Side-chain substitutions in a helical minibinder against profilin

The binder covered a face of profilin, an actin-binding protein of jawed vertebrates, made of exposed strands bordered by loops and short stretches of helix. This surface mixes hydrophobic patches with charged side chains. The structures and binding effects described here were all computed, and none was measured.

Target: MAGWNAYIDNLMADGTCQDAAIVGYKDSPSVWAAVPGKTFVNITPAEVAVLVGKDRSSFFVNGLTLGGQKCSVIRDSLLQDGEFTMDLRTKSTGGAPTFNITVTMTAKTLVLLMGKEGVHGGMINKKCYEMASHLRRSQY

Starting binder: MMTERERWVRELIEAGFEYMREIRAEVREILRSGLSRREKRRRLRRLLRLVGEMEGLAKAYPQFGEPHRRLYRRIERLLAQ

In silico complex, binder last:
Amino acid sequence: MAGWNAYIDNLMADGTCQDAAIVGYKDSPSVWAAVPGKTFVNITPAEVAVLVGKDRSSFFVNGLTLGGQKCSVIRDSLLQDGEFTMDLRTKSTGGAPTFNITVTMTAKTLVLLMGKEGVHGGMINKKCYEMASHLRRSQY
Amino acid sequence: MMTERERWVRELIEAGFEYMREIRAEVREILRSGLSRREKRRRLRRLLRLVGEMEGLAKAYPQFGEPHRRLYRRIERLLAQ
Repeated sequence: MAGWNAYIDNLMADGTCQDAAIVGYKDSPSVWAAVPGKTFVNITPAEVAVLVGKDRSSFFVNGLTLGGQKCSVIRDSLLQDGEFTMDLRTKSTGGAPTFNITVTMTAKTLVLLMGKEGVHGGMINKKCYEMASHLRRSQY
Repeated sequence: MMTERERWVRELIEAGFEYMREIRAEVREILRSGLSRREKRRRLRRLLRLVGEMEGLAKAYPQFGEPHRRLYRRIERLLAQ
């Protein structure tokens, strides 16, 4: 939807992030909008099921993937009322840098944000949390 | 020689400690700020919740045990003041 791309543009506007997506998690999960050519655009229904699933412990041991990118889970409050955030870090492959990710949940969507190299997770968490709060006020 | 699994675990532990360091830095920024007492308390309560939600990581990896409990208790004490 063209309207959802405006939210991606907003999340990306300050130059601190390299990827963003808005993903529907209900019924048939799908990517509603994402930065083209990056990682989150490739998020699959199976990956969404892990994020919103009842098992909140296995991914701390085994990690998870987002668009095929392996990630460690650092903190999980995704299903916790009043918070609805989950913080992750990408796994290094071949010595590549790692990046901070926050996922947050609204009534209808997941909002995902990945920072550039060196961008602190607290900044990514704050940006993602604020966008999700905006969407929740708009009933999304 | 480190295995792939051992490297994965090492990176995760480093990221978890880095996350806790970032929370400690945010606590200091809150305390030094000109924000009202009510606003400082609101932000500290959110940080306490975030530390608490690291419990899954701390249960899976005992390296976090005492450092995680110490950070949690520190924020609790600040909120009790």

In the starting model, the binder's first helix ran from W8, near target K91, past an E18 salt bridge with target R89, to E22 at target H120. Its second helix lay along target F60, I74, R75 and E83. Each mutant was made from the running best, initially the starting binder.

1. The first mutant combined M2L and W8F. Binder M2 had no lasting contact, while W8 rested on target V61, N62 and K91. Predicted binding against the running best was a tie, so neither substitution was kept. L2 stayed clear of profilin, but the binder adopted another pose, with F8 on target R75 and N125. The tie therefore said little about phenylalanine in the original site.

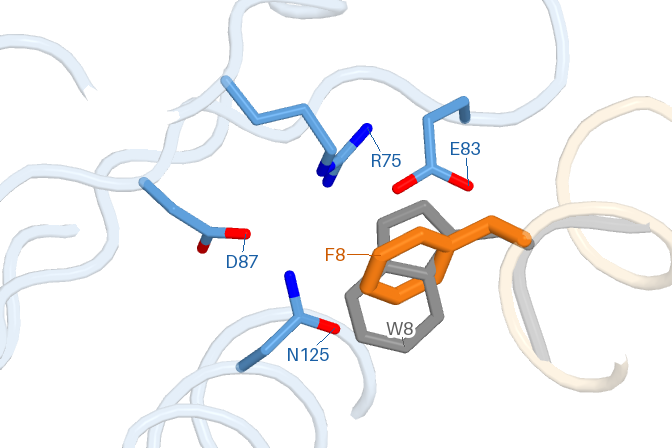
W8F near target R75, E83, D87 and N125, with the old binder laid onto the new pose (old side chain gray, new orange, target blue). Dashes in these pictures mark polar contacts in a single prediction; the text follows the consensus of the predictions, so the two can differ.

2. G16S came with E53L. Binder G16 grazed target I74, and E53 lay against target R75 and S77, with a backbone hydrogen bond to D76. Predicted recognition of profilin was poorer than in the running best, and the mutant could not be placed reliably. Crowding at 16 or a leucine in polar surroundings might each have been responsible.

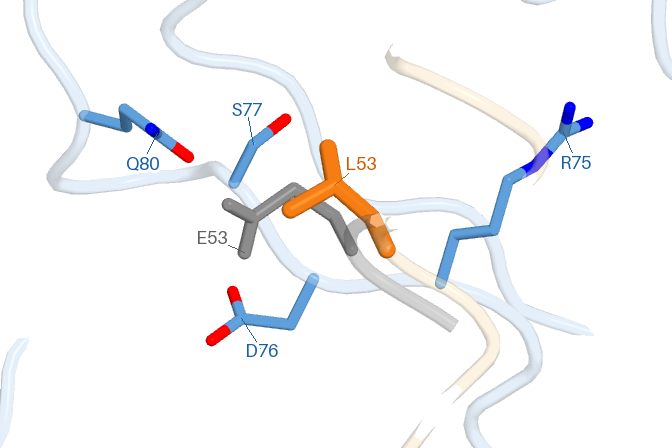
E53L beside target R75, D76, S77 and Q80.

3. E18K was paired with Y61M. Binder E18 formed a salt bridge with target R89, and Y61 brushed target F60 and V61. The computed binding call was a loss, with no dependable pose. Lysine facing arginine could have turned attraction into repulsion, although Y61M may also have contributed.

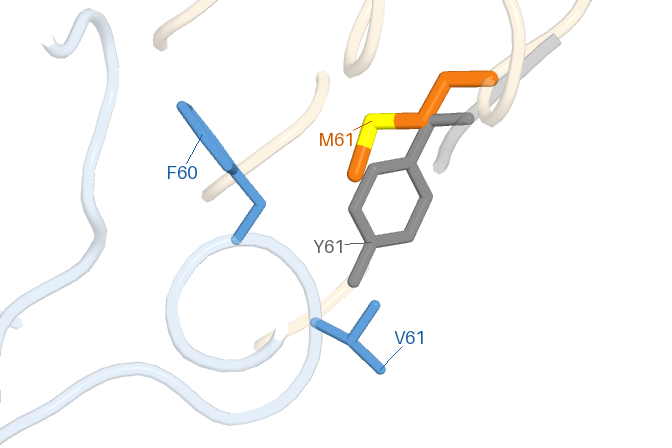
Y61M near target F60 and V61, with the mutant laid onto the earlier pose.

4. L12M changed a binder leucine that sat on target S72. The predicted outcome for engagement of profilin was a loss, and the binder's placement became uncertain. Both side chains are hydrophobic, so leucine's compact, branched shape may have fitted better than flexible methionine.

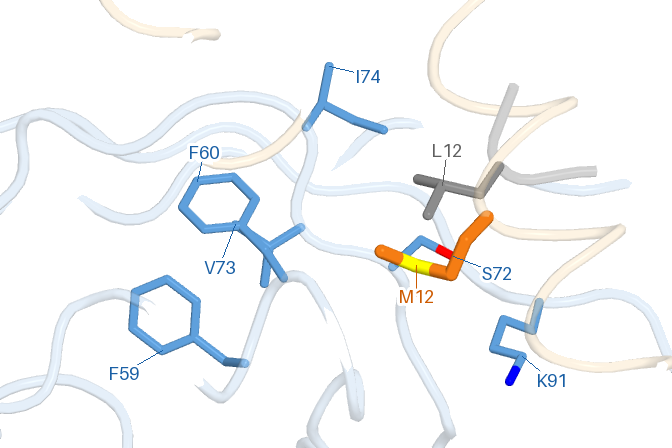
L12M among target F59, F60, S72, V73, I74 and K91.

5. W8F was combined with V27I. Binder W8 touched target V61, N62 and K91, whereas V27 had no regular partner. In predicted binding, mutant and running best tied, and the starting binder stayed. I27 made no steady contact, and F8 again reached target R75 and N125 in a different pose. That recurrence pointed to W8F as the cause of the rearrangement.

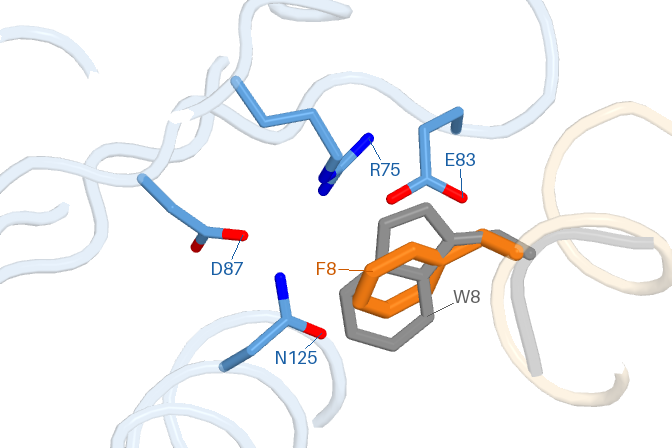
W8F near target R75, E83, D87 and N125, with the old binder laid onto the new pose.

6. M54L and G56V both altered the second helix, where binder M54 lay on target R75 and G56 only skimmed target F60. Modelled recognition was greatly improved, and this mutant became the running best. L54 stayed on R75, while V56 packed against F60 as binder L57 let go of it. Binder R49 also settled against target E83. Valine offers an aromatic ring more nonpolar surface than glycine, and leucine is less flexible than methionine, but the credit could not be divided.

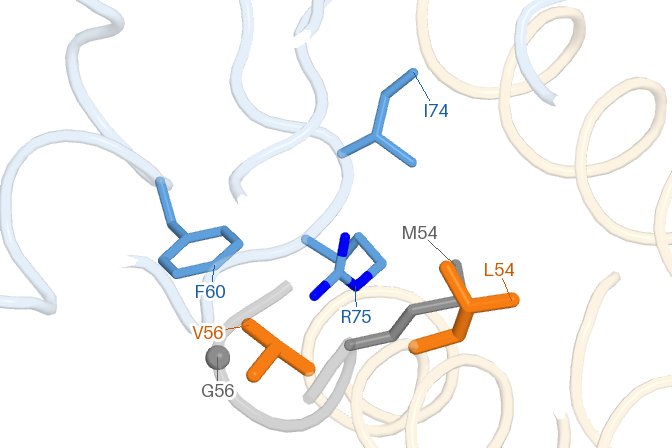
M54L and G56V with target F60, I74 and R75.

7. L54F enlarged the binder residue resting on target R75. The predicted binding call was a large loss. F54 touched both target I74 and R75, while binder L12 left target S72, Y19 stopped packing on R75, and W8 lost target K70. The ring probably demanded too much room, disturbing the first helix despite some new contacts there.

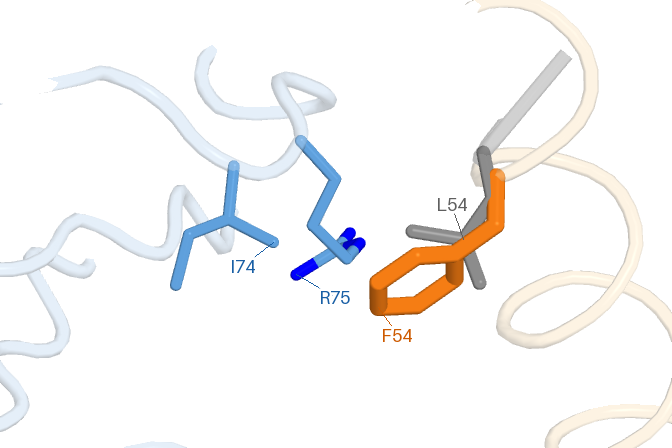
L54F beside target I74 and R75.

8. W8F was made alone. In the running best, binder W8 packed on target K70 and K91 and hydrogen-bonded to the S92 backbone. The computed outcome for engagement was a large loss. F8 lay on target V61, N62, G63 and S72. Binder E4 gained a salt bridge with target K91, but R7 and E11 lost hydrogen bonds to S92. Phenylalanine lacks tryptophan's ring NH and breadth, which likely helped hold this end against the loop.

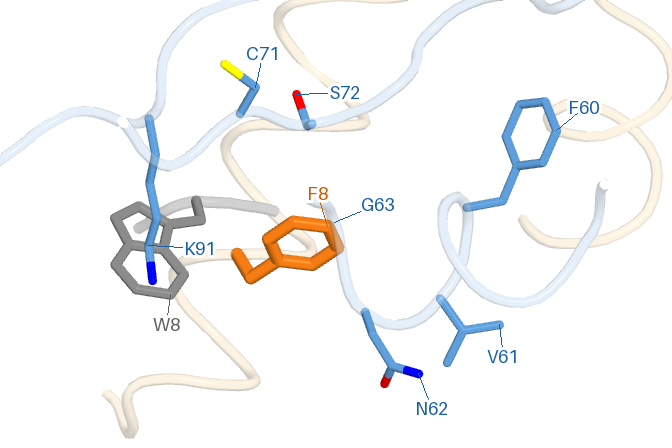
W8F with target F60, V61, N62, G63, S72 and K91.

9. A25D came with V56G. Binder A25 had no persistent contact, and V56 rested on target F60. In predicted binding, the running best had a large advantage. Neither new residue held on to profilin, and binder R49 stopped packing on target E83. Uncovering F60 might have hurt, as might placing aspartate, a poor helix former, near binder E22.

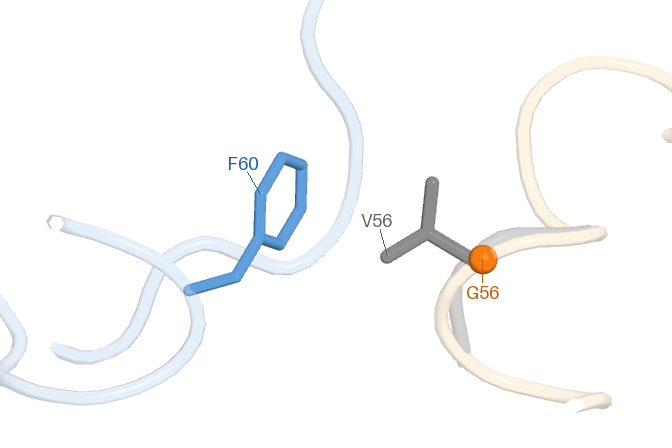
V56G beside target F60.

10. R7E reversed the charge of a binder residue that hydrogen-bonded to target S92, including its backbone. Predicted recognition was poorer than in the running best. E7 had no steady partner, and binder W8 and E11 also lost hydrogen bonds to S92, though both formed new links to target K91. Glutamate cannot replace arginine as a hydrogen-bond donor, which probably loosened the network at this loop.

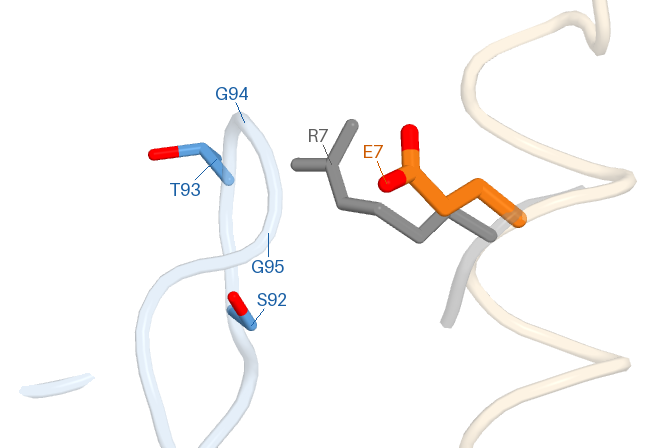
R7E near target S92, T93, G94 and G95.

11. E22D shortened a binder glutamate that hydrogen-bonded to target H120 and the backbones of G121 and G122. The modelled binding call was a loss. D22 kept H120 and the G121 bond and reached target N100, but lost G122. Farther away, binder R7 and W8 lost bonds to target S92. Holding the charge on a shorter arm may have pulled the helix out of position.

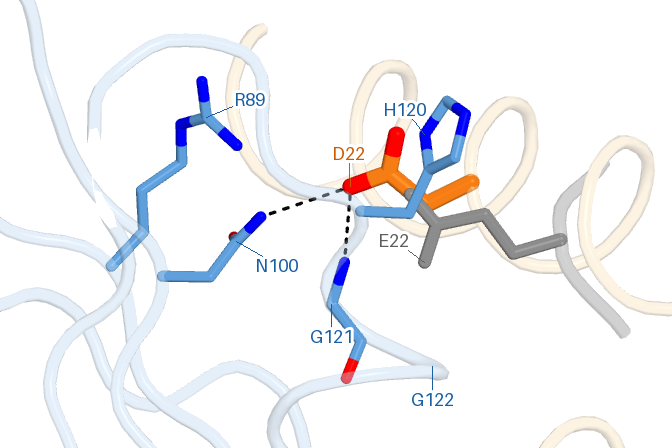
E22D with target R89, N100, H120, G121 and G122.

12. E22S replaced the same binder glutamate at target H120, G121 and G122. The predicted outcome for engagement was a large improvement, making this the running best. S22 packed on H120 and G122 and hydrogen-bonded to the G122 backbone. Binder E18 now touched H120, Y19 exchanged target I74 for G121, and E26 formed a salt bridge with target K126. A small, neutral side chain probably let the helix settle without the cost of burying either acid.

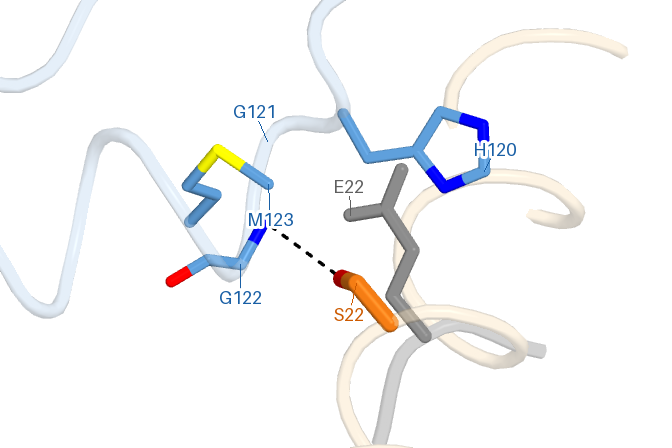
E22S with target H120, G121, G122 and M123.

13. V56G was paired with K59R. Binder V56 lay on target F60, and K59 had no stable contact. Predicted binding was level with the running best, which was retained. Neither new residue engaged profilin steadily. Binder L12 picked up target I74 as L57 lost it, and Y19 stopped packing on target R75. Covering F60 seemed dispensable here, unless K59R was compensating.

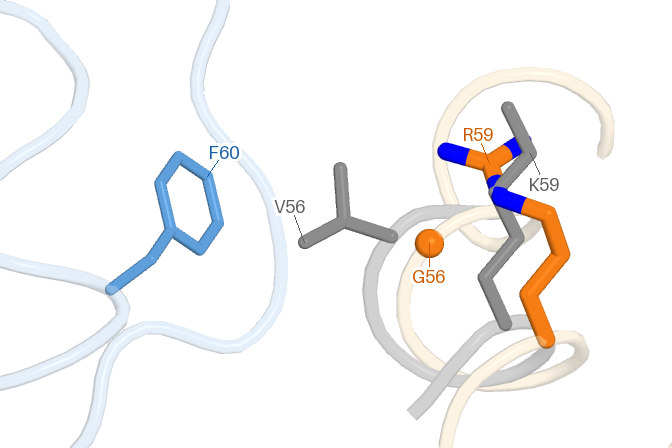
V56G, from the mutant also carrying K59R, beside target F60.

14. L54F was tested alongside the inherited S22, with binder L54 still on target R75. Computed recognition was poorer than in the running best. F54 touched target I74 and gave up R75. As in mutant 7, the ring seemed a worse fit than leucine.

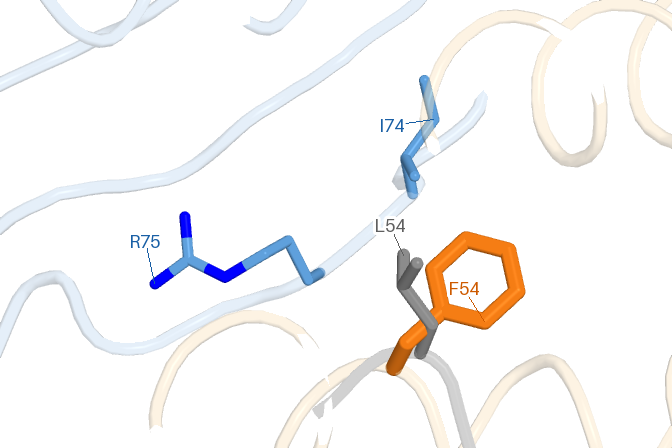
L54F with target I74 and R75.

15. W8F again replaced the binder tryptophan spanning target K70, K91 and the S92 backbone. The predicted binding call was a large loss. The pose shifted, putting F8 on target V61, N62, G63 and K91, while binder R7 lost its bonds to S92 and E11 left target T98. Tryptophan appeared to anchor this arrangement, whereas the starting binder had found an equally rated alternative without it.

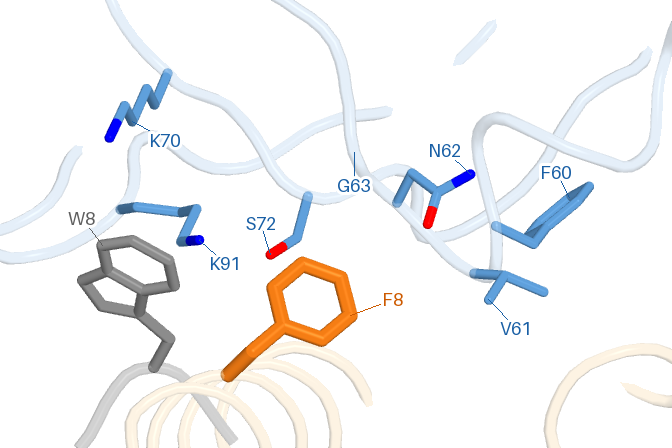
W8F with target F60, V61, N62, G63, K70, S72 and K91.

16. V56G alone removed the binder side chain covering target F60. The expected outcome for engagement was no real change, and valine stayed. G56 made no lasting contact, and binder Y19 and L57 stopped packing on target R75 and I74, respectively. Valine thus seemed optional with S22 present, though it may have mattered earlier.

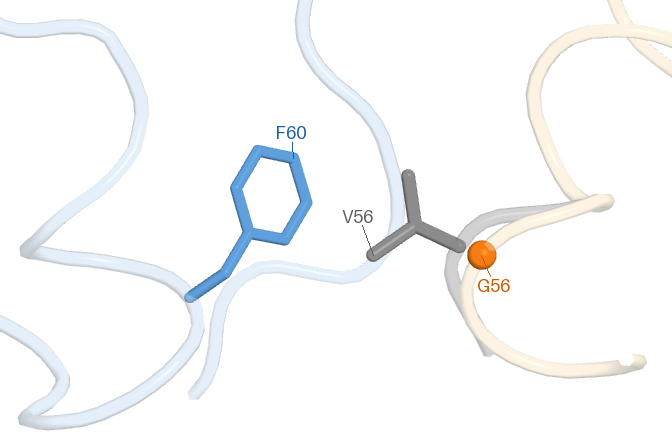
V56G next to target F60.

17. L12P came with S22E. Binder L12 sat on target S72, and S22 on target H120 and G122. Predicted binding strongly favored the running best, and no trustworthy pose emerged. Proline tends to break helices, and S22E undid an earlier gain, so both probably contributed.

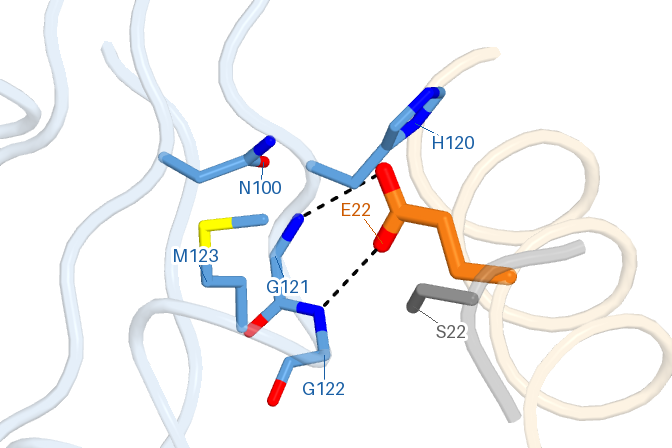
S22E with target N100, H120, G121, G122 and M123.

18. R32E reversed a binder charge that had no steady partner on profilin. Modelled recognition was about equal to that of the running best, and the substitution was not kept. E32 also stayed out of contact, presumably too distant for its charge to matter.

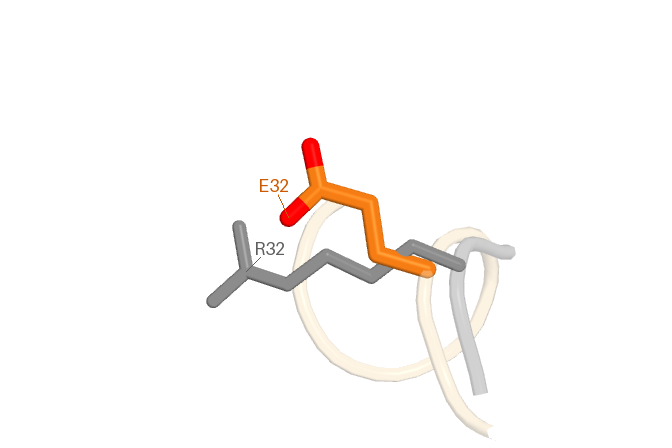
R32E, with no target residue close enough to draw.

19. A25D alone changed a binder alanine with no regular target contact. The predicted binding call was no change, and alanine stayed. D25 found no partner, and binder E18 slipped off target H120. Both substitutions of mutant 9 were therefore tolerated singly with S22 present. Their earlier cost may have depended on E22 or on being combined, which the contacts did not resolve.

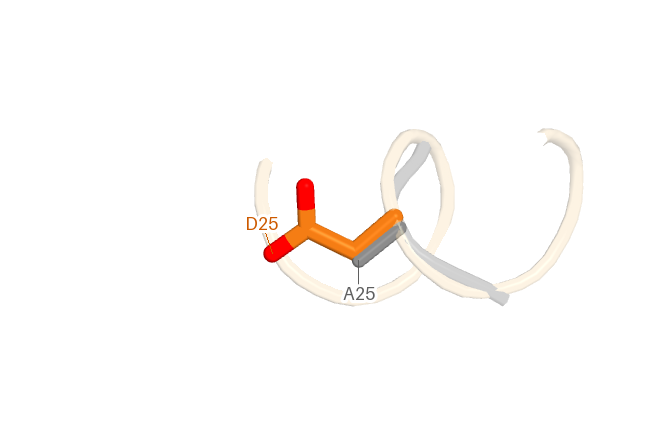
A25D, with no target residue near enough to show.

The best design overall was mutant 12, carrying E22S, M54L and G56V. It had a confidently modelled interface and was predicted to bind far better than the starting binder.

Final binder: MMTERERWVRELIEAGFEYMRSIRAEVREILRSGLSRREKRRRLRRLLRLVGELEVLAKAYPQFGEPHRRLYRRIERLLAQ

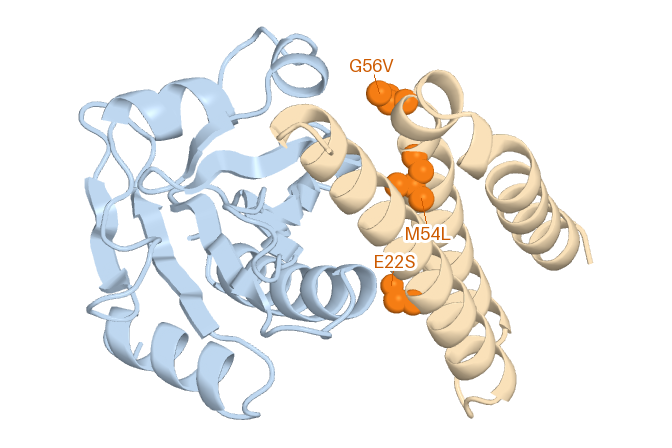
The final complex, with profilin pale blue, the binder pale orange and side chains differing from the start as orange spheres.

On the first helix, the predictions favored tryptophan at binder position 8 and a hydrogen-bond donor, arginine, at 7, holding the target's K91 and S92 loop together with binder E11. They preferred leucine at 12 over target S72 and a small, neutral serine at 22 against target H120 and G122. The model also paired binder E18 with target R89, Y19 with target D87, and E26 and E29 with target K126, though none of these was tested alone.

On the second helix, the predictions favored leucine at 54, lying on target R75 with binder L50 and E53, flanked by R46 on target E83 and L57 on target I74. Valine at 56 covered target F60 but was optional in the final design, and positions 25 and 32 tolerated acids. In this pose, the predictions argued against phenylalanine at 8 or 54, glutamate at 7, methionine and probably proline at 12, and either acid at 22.